# Designing a minibinder against the Eaa protein

The target is the Eaa protein from Enterobacteriaceae.

Target sequence: MKALNKQAQSSHPAHGPVSLDRLHQIREHLQHDTQYSNGGNRAYILADVLKVIDGAIAAFGNEPVAWTDEEELRDAKVAGIGYLFGIDKDANKFADPRRQIMLYRHAQPVPVVPDGYVIVPIVPTEDMIINGFESVPDPHFSDEKEWEEYEALSGCRQAARRAELCWAAMIKAAPKQENI

Starting binder: SARDEADAARLLDILRQTDDPKARGYALVRLERIRSRAENGEPLPVPESLVSPDLGVYRFDLN

All structures here are models, and every effect on binding is a computed estimate that has not been checked by experiment.

## Helix 2 and the binder's loops

The first design is R30→K/V46→S, and its predicted affinity falls relative to the starting binder, which remains the running best. In helix 2, R30 lies against target E71 and E72 and forms salt bridges with E72 and D75. Lysine pairs with D69 and E72 instead, giving up D75 and the packing. In the loop, S46 keeps valine's backbone hydrogen bond and contact with target Y83. Arginine's broader charged group may suit this acidic patch better, though the changes are not tested separately.

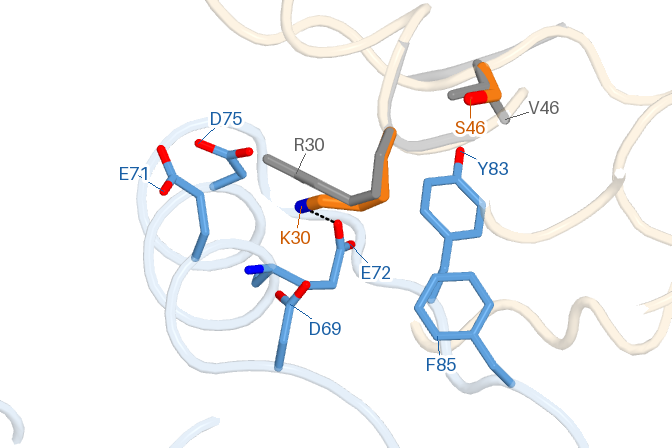
R30→K/V46→S near target D69, E72, D75 and Y83, with the old binder laid onto the new pose, old side chains gray, new ones orange and target residues blue. Here and below, any dashes link polar atoms that lie close in one sampled model; a bond that most other predictions lack is treated as absent in the text.

D20→N/K22→I comes out ahead in the prediction and becomes the running best. Loop residue D20 holds a negative charge near target D88 and D90, whereas neutral asparagine hydrogen-bonds to D88. At the start of helix 2, K22 touches only D88, while isoleucine also reaches target G86 and A91. Less repulsion and more nonpolar contact could both contribute.

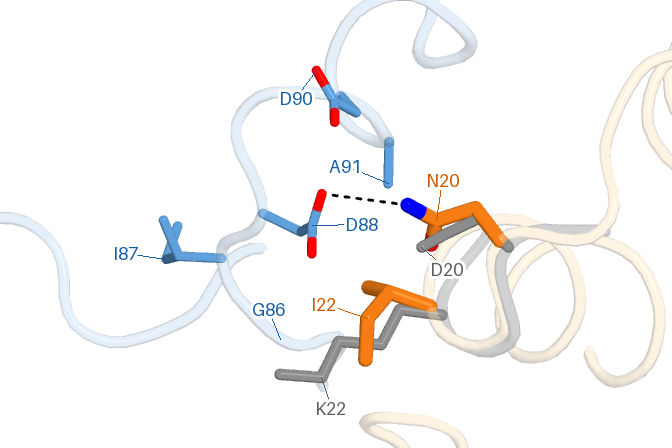
D20→N/K22→I beside target G86, D88, D90 and A91.

With I14→L/N20→D, predicted affinity falls, so both changes are dropped. Leucine in helix 1 meets target F94 just as isoleucine does, but aspartate trades the D88 hydrogen bond for the old repulsion from D88 and D90. Binder T18 and A23 also lose F94, and I22 loses A91. This again suggests that a negative charge is unwelcome at position 20.

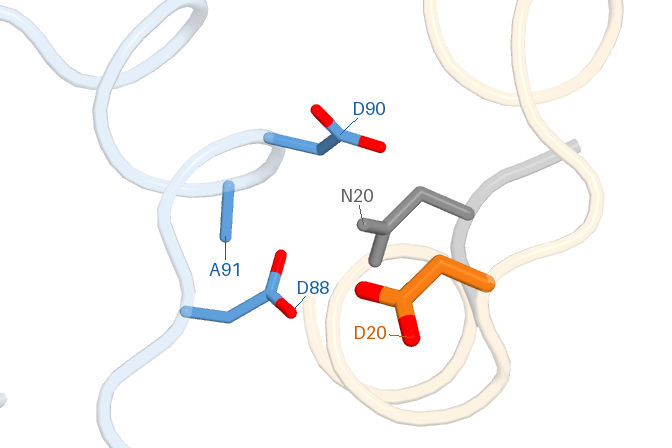
N20→D with target D88, D90 and A91.

## Helix 1 and the binder's strand

R10→W/F60→T ranks about level with the running best and is not kept. In helix 1, R10 hydrogen-bonds to the backbone of target F94 but sits near the like-charged R99; tryptophan only grazes that area. On the strand, T60 gives up phenylalanine's contacts with target A76 and Y83 while retaining L84 and the backbone bond to G82. Either neither original side chain is essential, or the effects cancel.

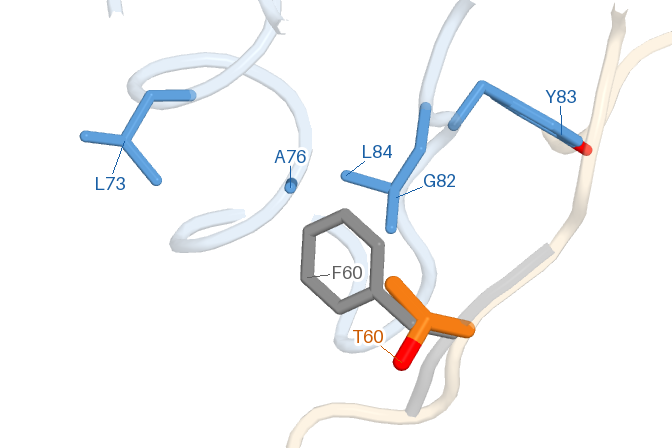
F60→T near target A76, G82, Y83 and L84.

D7→W/V57→A ranks lower and is discarded. Tryptophan in helix 1 rests against target R99 but cannot replace D7's salt bridge to it, and binder R10 loses its hydrogen bond to F94. On the strand, V57 covers target Y83 and F85, while the shorter alanine reaches only F85. Either the lost charge pair or the thinner packing could account for the result.

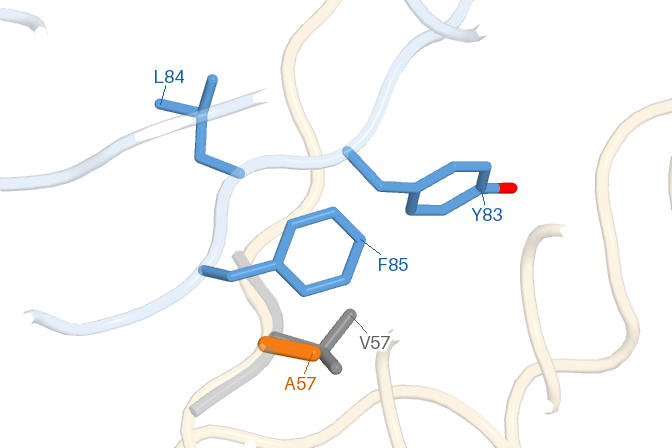
V57→A with target Y83, L84 and F85.

## Around the target's E71–A79 helix

Predicted affinity falls for R33→F/D61→E, leaving the running best unchanged. From helix 2, R33 forms a salt bridge with target E72, hydrogen-bonds to the I81 backbone and lies along D75 and Y83. Phenylalanine fills similar space but can make neither polar interaction. Strand residue 61 merely gains some contact with I81, so position 33 is the likelier cause.

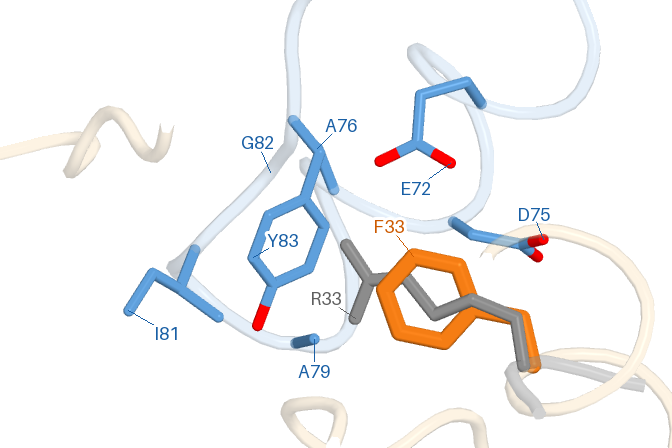
R33→F among target E72, D75, I81 and Y83.

R3→L/V51→T ranks higher, and both changes are carried forward. In helix 1, R3 pairs with target E71 but also approaches the positive R74. Leucine removes both interactions and hardly reaches E71. In the loop, T51 stays against target Y83 as valine does, and binder P45 regains contact with I81. Relief of repulsion may help, but the contacts do not clearly explain the gain.

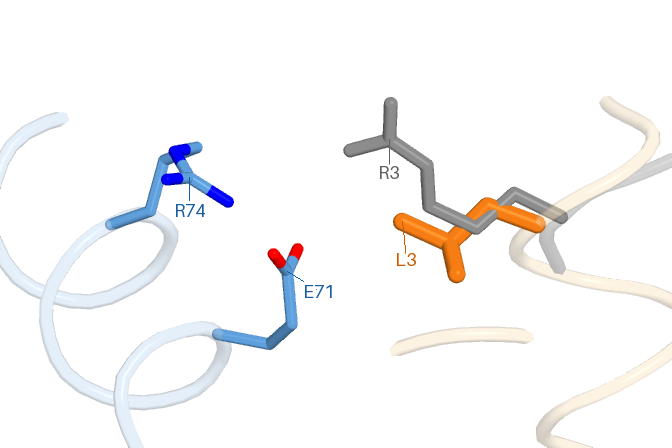
R3→L near target E71 and R74.

P43→F/Y58→F comes out behind in the prediction and is set aside. In the loop, F43 adds target A79 to proline's contacts with D75 and V78, while binder R33 stops lying against D75. On the strand, F58 preserves tyrosine's backbone bond and packing with target L84. Losing proline's rigidity might matter, but the contacts leave the cause open.

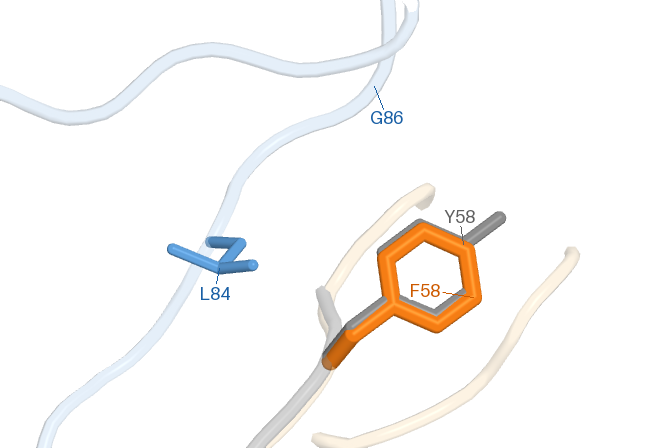
Y58→F with target L84 and G86.

## Helix 2 and the target's I81–F94 stretch

For A23→P/P45→R, predicted affinity falls and neither change is kept. P23 still meets target A91 and F94, and loop residue R45 still meets I81, although binder I22 loses A91. With so little altered, the cost may lie in the backbone: proline enters the start of helix 2 and leaves a loop it may have stiffened.

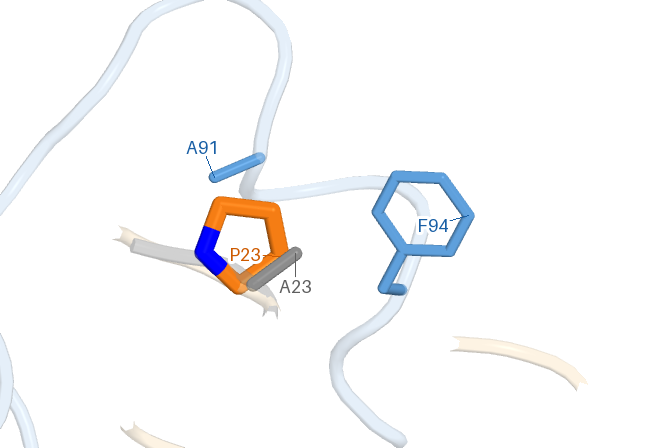
A23→P against target A91 and F94.

R30→N/V57→P ranks far lower and is dropped. The model cannot place this binder reliably, so its new contacts are unknown. Asparagine lacks the charge for R30's salt bridges to target E72 and D75. Proline could distort the strand where V57 covers target Y83 and F85.

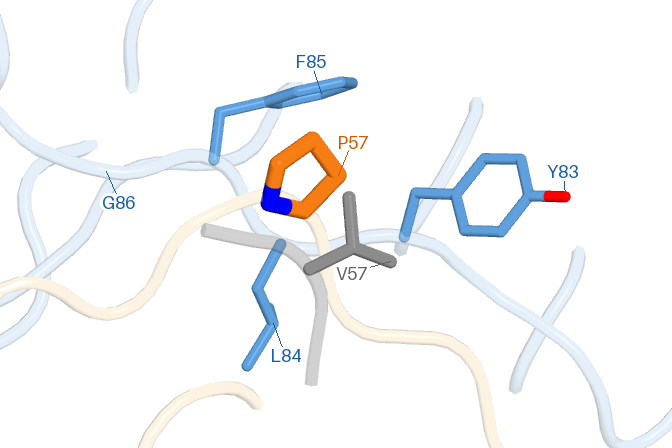
V57→P with target Y83, L84, F85 and G86.

Predicted affinity falls sharply with A23→Q/R37→M, so the running best stands. Glutamine keeps target F94 and hydrogen-bonds to the D90 backbone, but both it and binder I22 lose A91. Further along helix 2, methionine gives up R37's salt bridge to target D75 and finds no consistent partner. Crowding at position 23 and the missing charge are both plausible causes.

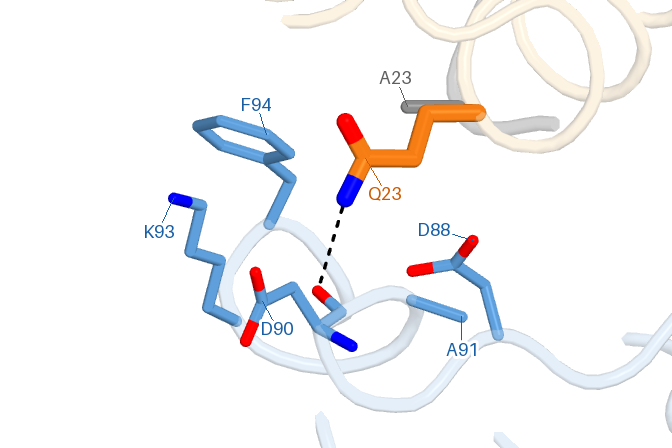
A23→Q near target D90, A91 and F94.

I22→Y/D61→E leaves predicted affinity essentially unchanged and is not adopted. Tyrosine keeps target G86 and D88 and exchanges A91 for I87, so position 22 seems to accept different bulky side chains. Like aspartate, E61 only brushes target G80 and I81. Its apparent harmlessness here adds to the suspicion that R33→F caused the earlier fall.

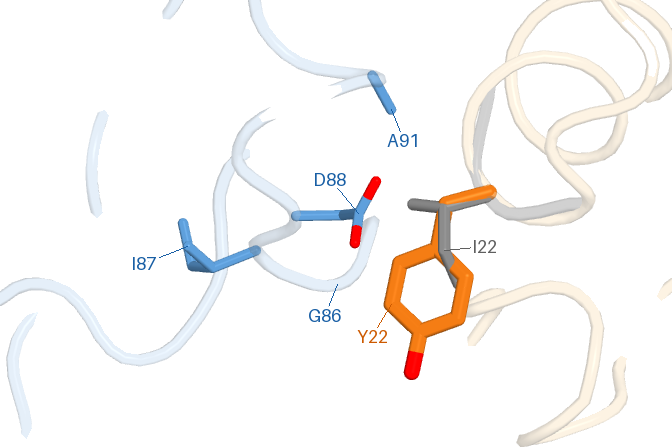
I22→Y beside target G86, I87, D88 and A91.

R30→Y/R33→M comes out far behind in the prediction and is discarded. No dependable binding pose emerges. Both arginines pair with target E72, and R30 also with D75, so neutral replacements probably leave the acidic helix short of charge partners.

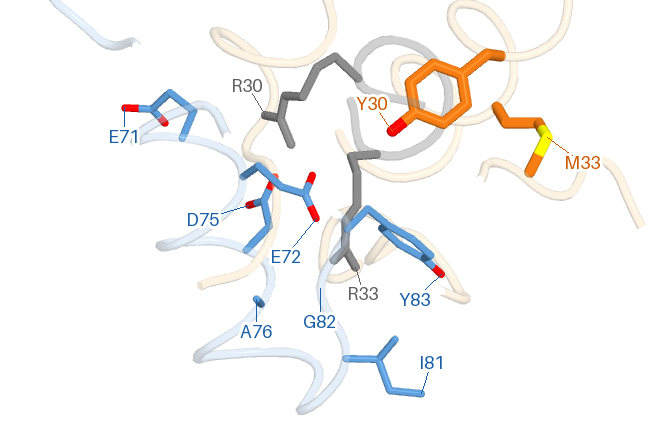
R30→Y/R33→M laid onto the earlier design's pose, near target E71, E72, D75 and Y83.

R33→Y/F60→L ranks much lower and is not kept. Tyrosine hydrogen-bonds to target E72 and touches D75, but the salt bridge, the I81 backbone bond and the Y83 contact disappear. L60 retains its backbone bond to target G82 while losing the packing against G82, Y83 and L84. Since a design with T60 holds level, position 33 is again suspect, though leucine may contribute.

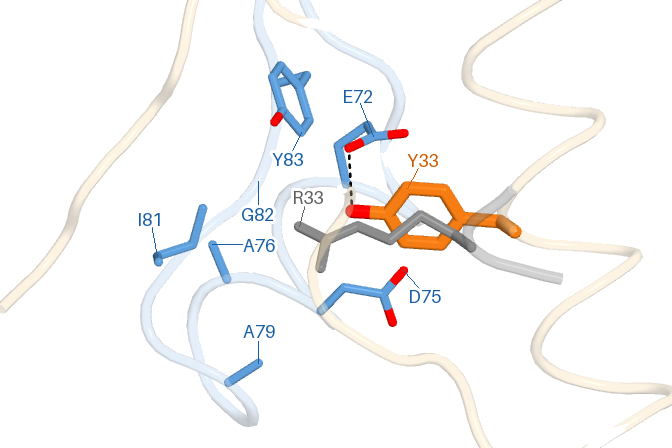
R33→Y among target E72, D75, I81 and Y83.

With V29→A/F60→Q, predicted affinity falls steeply, and the running best stays. The binder's placement is too uncertain to read contacts from. Alanine would shrink helix 2's cover over target Y83 and F85, and glutamine would bring a long polar side chain beside L84. Either could weaken this nonpolar patch.

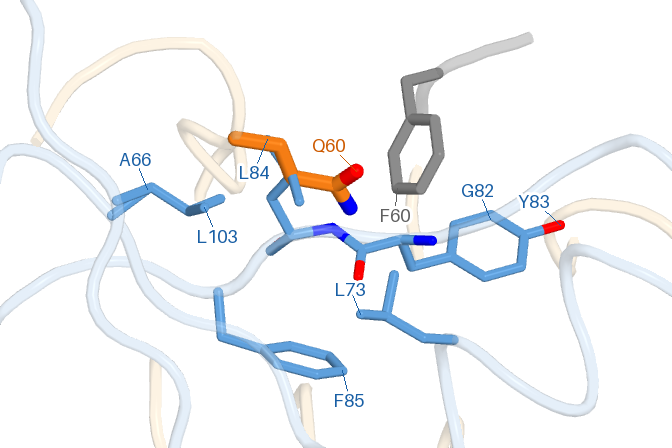
F60→Q laid onto the earlier design's pose, near target G82, Y83, L84 and F85.

## What this target wants

The best design overall carries R3→L/D20→N/K22→I/V51→T. It ranks far higher than the starting binder, and its modeled interface is confident.

Final binder: SALDEADAARLLDILRQTDNPIARGYALVRLERIRSRAENGEPLPVPESLTSPDLGVYRFDLN

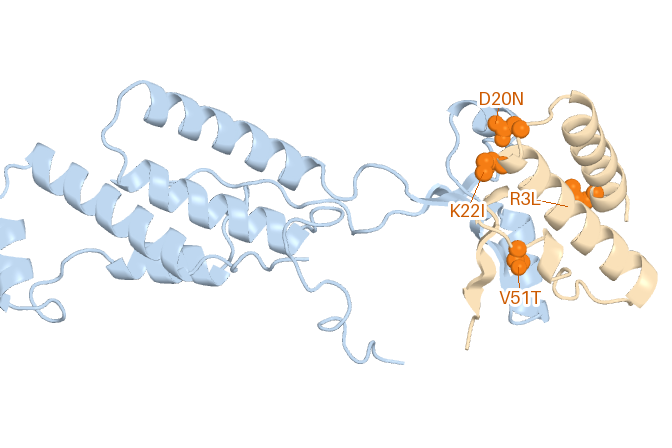
The final complex, with the target pale blue, the binder pale orange and the side chains that differ from the start as orange spheres.

Because the changes come in pairs, preferences at single positions are inferences. The predictions favor arginines at binder positions 30, 33 and 37, facing target E72 and D75. Every design that replaces one ranks lower, even with lysine at 30.

They also favor keeping the backbone hydrogen bonds from binder 56, 58, 60 and 62 to target G86, L84, G82 and G80. Beside these, V29, V57 and Y26 cover the aromatic patch at target Y83 and F85. Position 60 appears able to take threonine as well as phenylalanine.

Toward target D88–F94, the preferred combination is neutral, polar N20, a bulky uncharged residue at 22 and small A23, with I14, Q17 and T18 around F94. D7 is worth keeping opposite target R99, while position 3 needs no charge.

The predictions argue against an acid near target D88 and D90, neutral residues in place of the helix 2 arginines, alanine at binder 29 or 57, and proline at 23 or 57.